# Mutating a minibinder against ZapC

The target is the cell-division protein ZapC C-terminal domain-containing protein from Volucribacter.

Target sequence: MGQQHFCQWQYNPVRGRLAILLPSKNLVFTTLTEKHLASDGFVNSPCSLVDFDDYNRFTQLLLACGFEQETLEILAYSAVATQHFLLPSQPKSWFFQPCGSENIEPQILAQVKIKQTGQWAMVLVTNIEGSVANCLWLENDLALTGLQLTFGEPFRIFVDRLQAVNLNITHQYYQQSA

Starting binder: DSVDEQIEATFRQIKQVIERIARAVEQLRRSGGNSFDIRRIIFELTILLILLLEQLFELLQQQ

Predicted complex (target, then binder):
């Protein structure tokens, strides 16, 4: 109730992106654009303490990937926004190899195998809706016929394409300014 | 009572924010130095705490 004035999700039409207005009045723009948003993403709404809890969880996962501070913040808030506001569009599953996964937990790092190239790609799983996961793309831009994903872009995929990844905090291949 | 209910709700929110700050501080201590994002969230939660305390004072003056 009283927190509605202190922290808000807002769509910014000039930037074409959903943003969060923090208690300090800092404004962080997410990776969610008009095409990604369900209708409630266009209406100002309060953020909650759960949003800060989720931000912290995503930050911890993303630290293992070695992103720069600004990028990490944008991705973490974008992950929280994806949980709330992602339009339930058709999953982009047929470009990725099924692997039989059934019990993928939300809020994890995972990898998917691109059928066309045989390459593995990292994704951040934000939340699960039945057999479908909402994710962020954590790789350089992908452009295949019929599939375009940019770095940090939210997308939906069937759970059976996801393989959970556990990056050790002592991981030697720390990603540098990608 | 709307005012009394708001006072109780505000106090619960303050307690929850303090608990989250404490968890974040412990996380910062354990993380060692790769922690700028944790410091930023502690800062935001601290601002939120100040705003909630101001709200509590305003509500108490309506009694």

Every structure here, and every verdict on whether a mutation helps, harms or leaves binding alone, is computed rather than measured.

## Gln13Ser + Glu44His

What happens if the binder takes a serine in helix 1 and a histidine in helix 2?

Result: By the model, this mutant is far less likely to bind than the starting design, which remains the incumbent. Gln13 only grazes target Leu49, but Glu44 lies against target Leu22 and Pro23 and hydrogen-bonds to Ser24, backbone included. Losing those bonds is a plausible cause, though the mutant has no reliable pose to inspect.

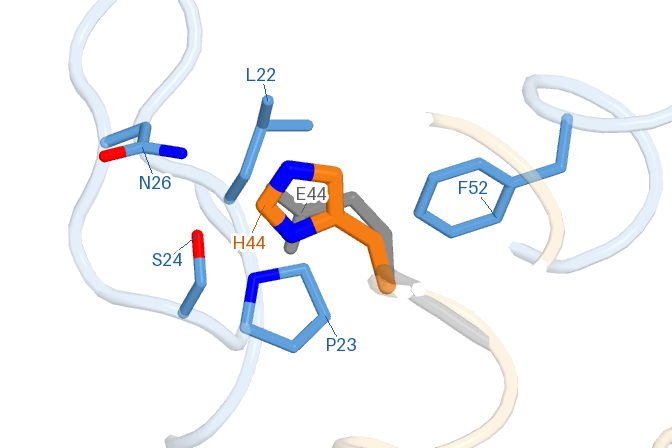
Glu44His overlaid on the earlier pose, with the old side chain gray, the new one orange, and target residues including Leu22, Pro23 and Ser24 blue. Throughout, dashed lines are the polar contacts of just the one model drawn; a bond that most other predictions lack is treated as absent in the text.

## Ala24Phe + Gln55Glu

How about an aromatic ring at binder position 24 and an acid at 55?

Result: Binding becomes far more likely in the model, making this the incumbent. Ala24 had no stable contact, whereas Phe24 reaches target Asn56. Gln55 skimmed target Gly2 and Phe6, whereas Glu55 hydrogen-bonds to target Gln4. Either or both could explain the gain.

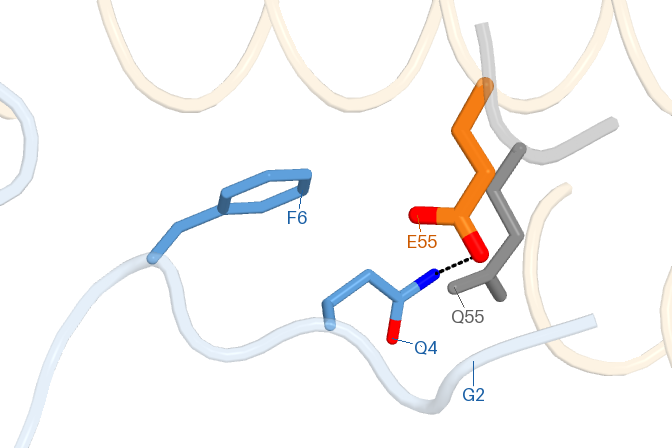
Gln55Glu beside target Gly2, Gln4 and Phe6.

## Glu55Trp

Would you exchange that new glutamate for tryptophan?

Result: The model finds this mutant more likely to bind, and Trp55 is carried forward. The hydrogen bond to target Gln4 gives way to packing against Gly2 and Phe6. Burying a broad ring is probably worth more here than a polar bond that competes with water.

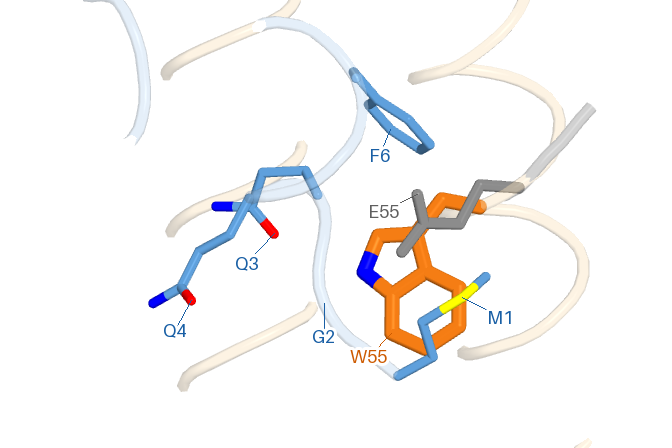
Glu55Trp with target Met1, Gly2, Gln4 and Phe6.

## Gln13Arg + Leu51Gln

What follows from a positive charge at 13 and an amide at 51?

Result: The mutant is predicted less likely to bind and is dropped. In the incumbent, Gln13 now rests on target Gln3 and hydrogen-bonds to it; Arg13 merely brushes Gln3 and Cys47. Binder Gln51 keeps the contact with target Phe6 and adds a bond to the Pro23 backbone, so suspicion falls on the arginine.

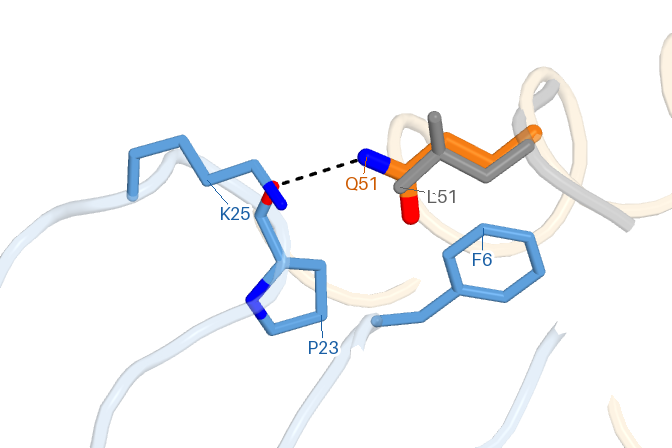
Leu51Gln near target Phe6, Pro23 and Lys25.

## Trp55Lys

How does lysine compare with tryptophan at 55?

Result: Lysine leaves the design less likely to bind, by the model, so Trp55 stays. The packing against target Gly2 and Phe6 disappears, and Lys55 finds no lasting partner. A flexible, charged chain presumably prefers solvent to the surface the ring covered.

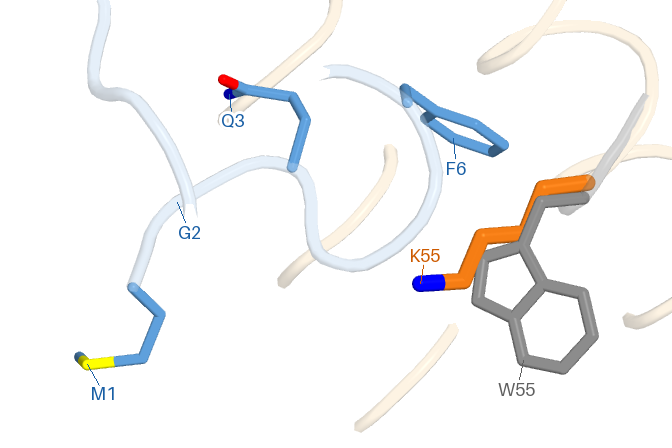
Trp55Lys beside target Met1, Gly2, Gln3 and Phe6.

## Gln13Arg

What does arginine at 13 do alone?

Result: The model rates binding far less likely, and Gln13 is retained. The mutation removes the amide that bonds to target Gln3, and the binder can no longer be placed with confidence. Arginine's length or charge seems unsuitable here, and Leu51Gln may have cushioned the damage earlier.

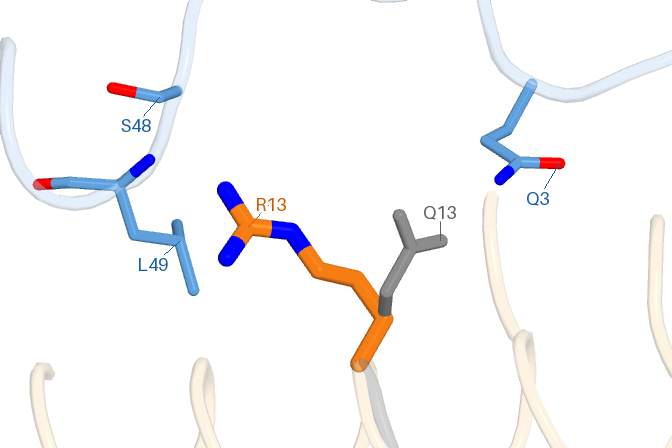
Gln13Arg overlaid on the earlier pose, near target Gln3, Ser48 and Leu49.

## Asp37Ile + Ile41Leu

Suppose helix 2 trades an acid for isoleucine, and an isoleucine for its isomer?

Result: This mutant is more likely to bind, by the model, and becomes the incumbent. Asp37 touched target Thr59 and hydrogen-bonded to Gln60; Ile37 nestles among Thr59, Gln69, Leu72 and Glu73. Leu41 keeps target Phe52, Tyr55 and Asn56 as neighbors, and binder Leu51 picks up target Pro23. Broader packing at 37 may contribute, but neither mutation is isolated.

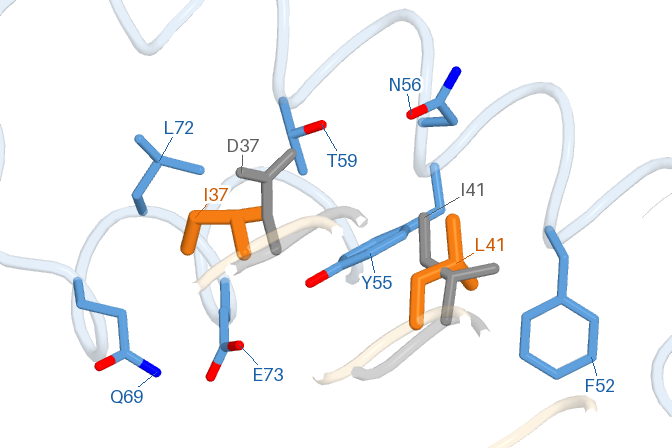
Asp37Ile + Ile41Leu among target Phe52, Tyr55, Thr59 and Leu72.

## Arg20Ala + Gln27Asn

What if two side chains on helix 1 get shorter?

Result: Predicted binding is far less likely, and the incumbent stands. Arg20 lies on target Leu49 and forms a salt bridge with Asp53, while Ala20 scarcely reaches Leu49. Asn27 loses the hydrogen bond that Gln27 makes to target Asn56. Binder Phe24 gains contact with Asp53, apparently too little to compensate.

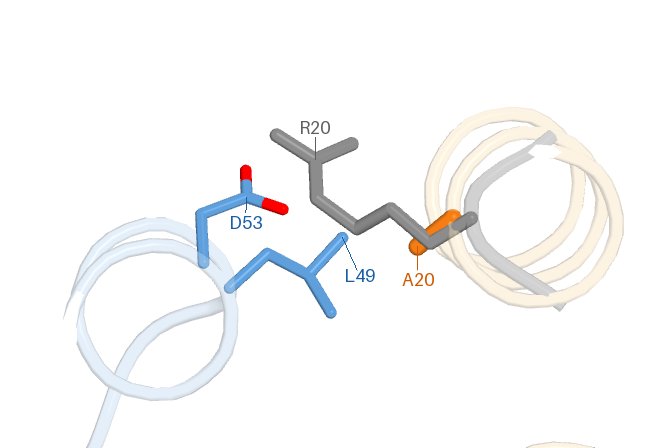
Arg20Ala opposite target Leu49 and Asp53.

## Leu41Glu

How does the target receive a glutamate at binder position 41?

Result: By the model, the mutant is less likely to bind, so Leu41 stays. Glu41 still meets target Tyr55 and Asn56, even hydrogen-bonding to the latter, but loses Phe52. Binder Leu51 also slips off target Pro23. One new bond probably cannot pay for stripping water from a charge beside aromatic rings.

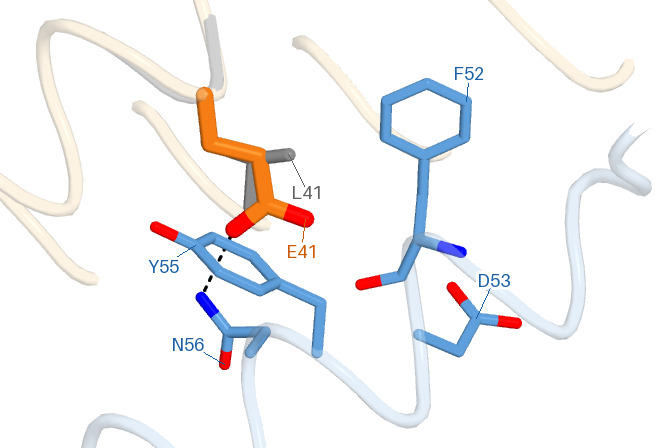
Leu41Glu with target Phe52, Tyr55 and Asn56.

## Val17His + Gln27Lys

What would you expect from histidine at 17 and lysine at 27?

Result: The pair is computed to be far less likely to bind and is discarded. It replaces the valine that sits against target Leu49 and the glutamine that bonds to Asn56. No dependable pose emerges, so the contacts cannot say which matters more.

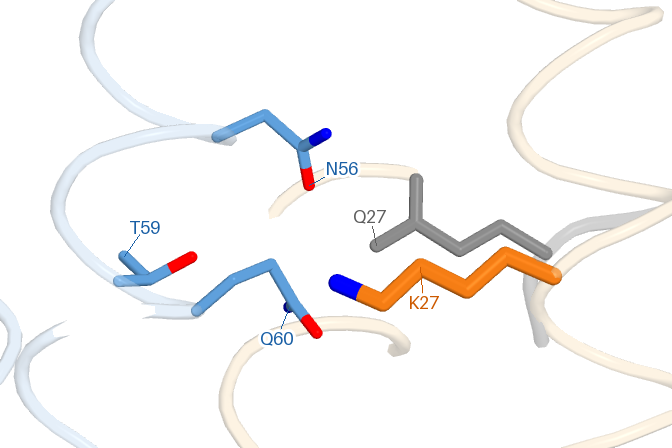
Gln27Lys overlaid on the earlier pose, beside target Asn56, Thr59 and Gln60.

## Asn34Ala + Ile38Leu

And an alanine in the binder's loop, with leucine at 38?

Result: The model finds binding about equally likely, and the incumbent is kept. Neither residue at 34 holds a target contact. Ile38 grazes target Asn56 and Gln60, and Leu38 grazes Asn56, so the interface changes little.

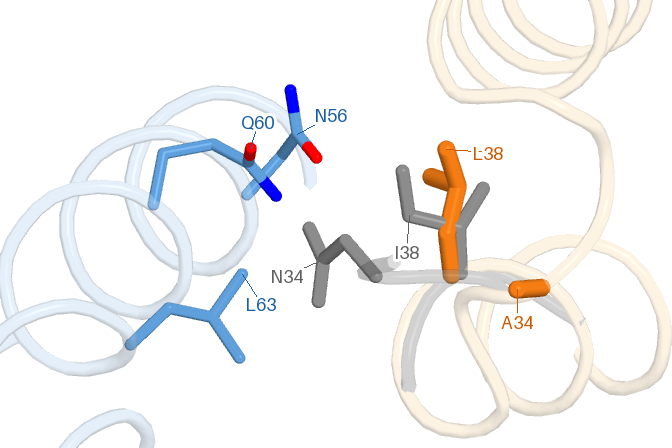
Asn34Ala + Ile38Leu with target Asn56, Gln60 and Leu63.

## Phe43Ala + Ile47Arg

What comes of putting alanine at 43 and arginine at 47?

Result: The predicted likelihood of binding is essentially unchanged, and the incumbent stays. Phe43 only skims target Ser24, so Ala43 gives up little by losing touch. Arg47 rests on target Pro23 and Ser24 just as Ile47 does, perhaps packing with its hydrocarbon stem while its charge stays in water.

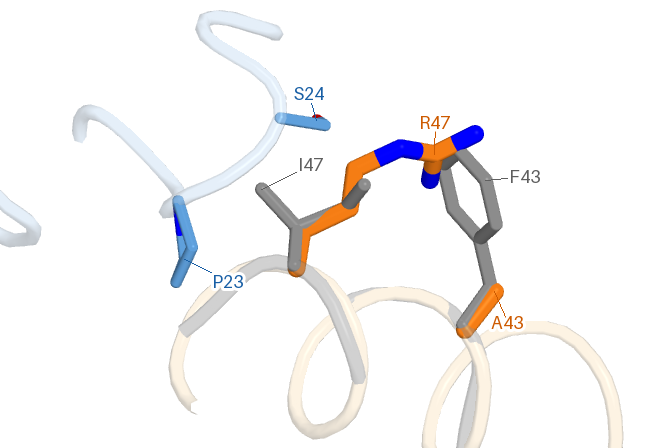
Phe43Ala + Ile47Arg beside target Pro23 and Ser24.

## Ile38Asn

What about asparagine at binder position 38?

Result: This mutant is far less likely to bind, by the model, and is rejected. It has no trustworthy pose, and the faint target contacts of Ile38 do not explain so large a loss. Since leucine is tolerated, a hydrophobic residue here may support the binder's own fold.

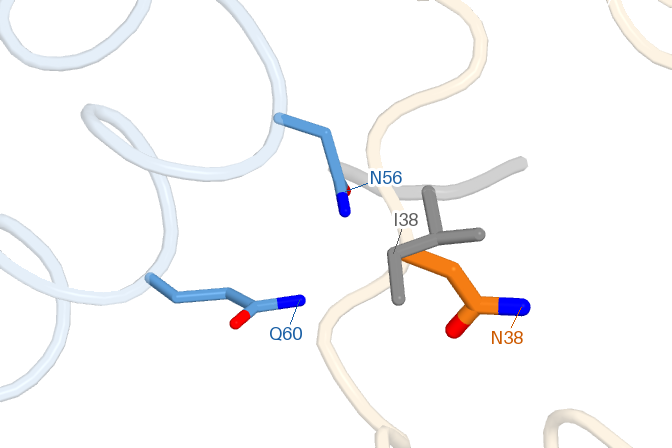
Ile38Asn near target Asn56 and Gln60.

## Arg20Asn + Glu44Thr

How do small, neutral polar residues fare in place of the charges at 20 and 44?

Result: Binding is far less likely in the model, so both charges remain. Asn20 cannot form the salt bridge to target Asp53, and Thr44 is probably too short to reproduce the bonds to target Ser24. The mutant cannot be positioned reliably, and the two effects cannot be separated.

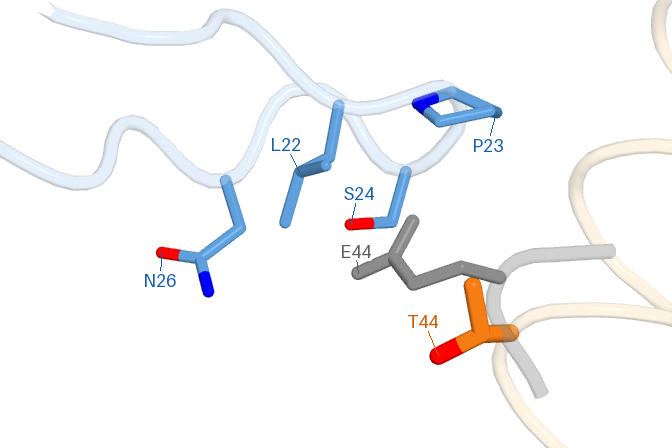
Glu44Thr overlaid on the earlier pose, beside target Leu22, Pro23 and Ser24.

## Val17Ala + Leu51Phe

What if one hydrophobic side chain shrinks while another grows?

Result: The model judges this mutant far less likely to bind, and it is set aside. In the incumbent, Val17 meets target Leu49, and Leu51 meets target Phe6 and Pro23. Alanine may leave a gap and phenylalanine may crowd its neighbors, but without a credible pose both ideas are conjecture.

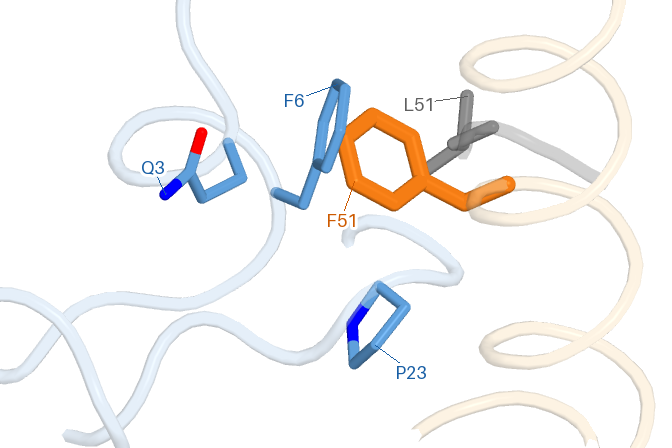
Leu51Phe overlaid on the earlier pose, near target Gln3, Phe6 and Pro23.

## Gln27Met + Leu48Ile

Would you take methionine at 27 together with isoleucine at 48?

Result: By the model, the combination is less likely to bind, and the incumbent holds. Met27 lies against target Asn56 and Gln60 but lacks the hydrogen bond of Gln27. Ile48 keeps target Phe6 and Pro23 as partners, while binder Leu51 loses Pro23 and binder Glu44 gains packing with target Ser24. The missing bond or the altered branching at 48 could be the cost.

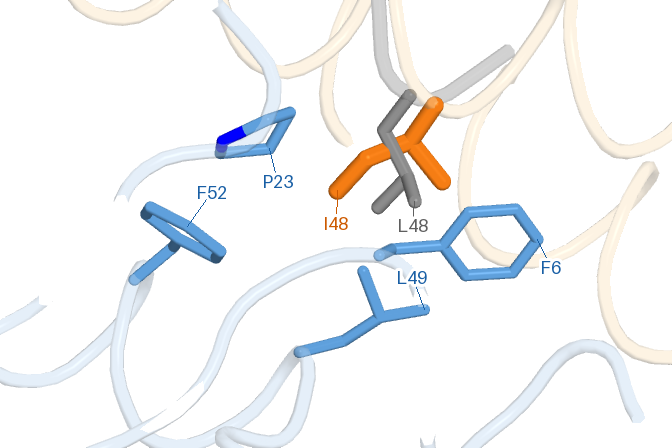
Leu48Ile among target Phe6, Pro23, Leu49 and Phe52.

## Ile37Lys + Arg40Tyr

What happens when position 37 takes a positive charge and 40 trades its own for a ring?

Result: This mutant is predicted far less likely to bind and is not kept. Lys37 still touches target Thr59, Gln69 and Leu72, but not Glu73. Tyr40 leans on target Leu22, and the salt bridge from Arg40 to Glu73 is gone. Other contacts shift too, but losing both links to Glu73 is a plausible explanation.

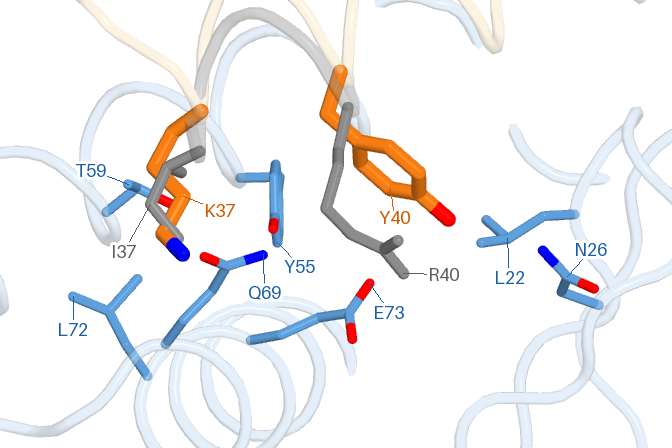
Ile37Lys + Arg40Tyr with target Leu22, Thr59, Gln69, Leu72 and Glu73.

## Ile37Asn + Ile47Val

How does the binder respond when two isoleucines become asparagine and valine?

Result: It is about as likely to bind, by the model, and the incumbent remains. Asn37 packs less widely than Ile37, but keeps target Leu72 and hydrogen-bonds to the Gln69 backbone, which may make up the difference. Val47 preserves the contacts with target Pro23 and Ser24, and binder Phe43 settles onto Ser24.

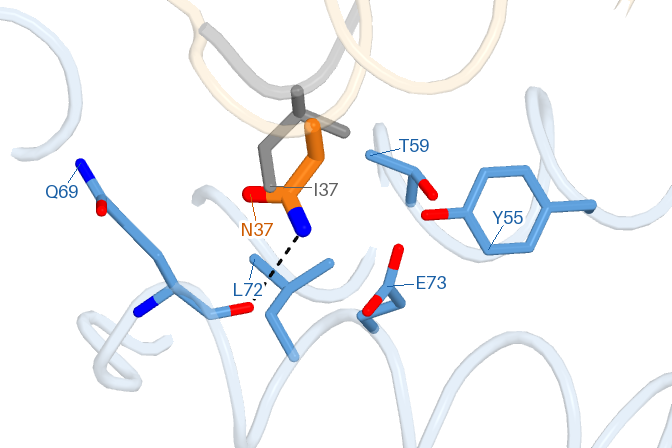
Ile37Asn among target Thr59, Gln69, Leu72 and Glu73.

## The resulting design

The best design carries Ala24Phe + Asp37Ile + Ile41Leu + Gln55Trp. By the model, it is far more likely to bind than the start, and its interface is predicted with confidence.

Final binder: DSVDEQIEATFRQIKQVIERIARFVEQLRRSGGNSFIIRRLIFELTILLILLLEWLFELLQQQ

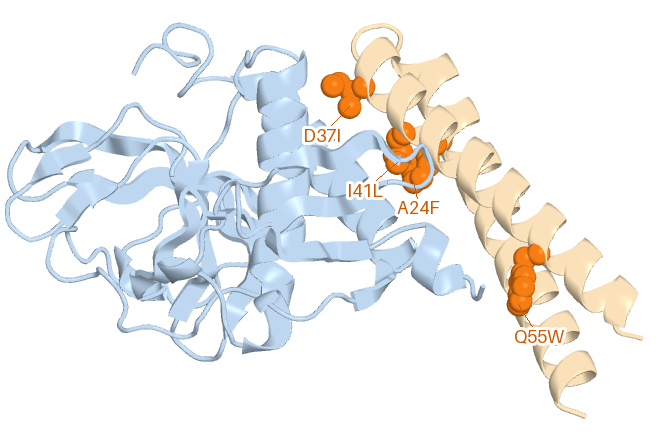
The final complex, with the target pale blue, the binder pale orange, and side chains that differ from the start as orange spheres.

## What does this target want from a binder?

The predictions favor a hydrophobic stripe along binder helix 2: Leu41 and Leu45 on target Phe52, leucines 48, 51 and 52 on target Phe6, and the broad ring of Trp55 over target Met1, Gly2 and Phe6. On helix 1, Val17 covers target Leu49 and Phe24 rests on target Asn56.

Around that packing, they favor long polar side chains matched to their partners: Arg20 and Arg23 with target Asp53, Arg40 with target Glu73, Glu44 with target Ser24, and Gln27 with target Asn56. None of these is mutated alone, so their individual worth is uncertain. Binder positions 34, 43 and 47 appear forgiving, and 37 seems to accept isoleucine or asparagine.

The clearest things to avoid, each predicted from a single mutation, are arginine at 13, asparagine at 38, glutamate at 41 and lysine at 55.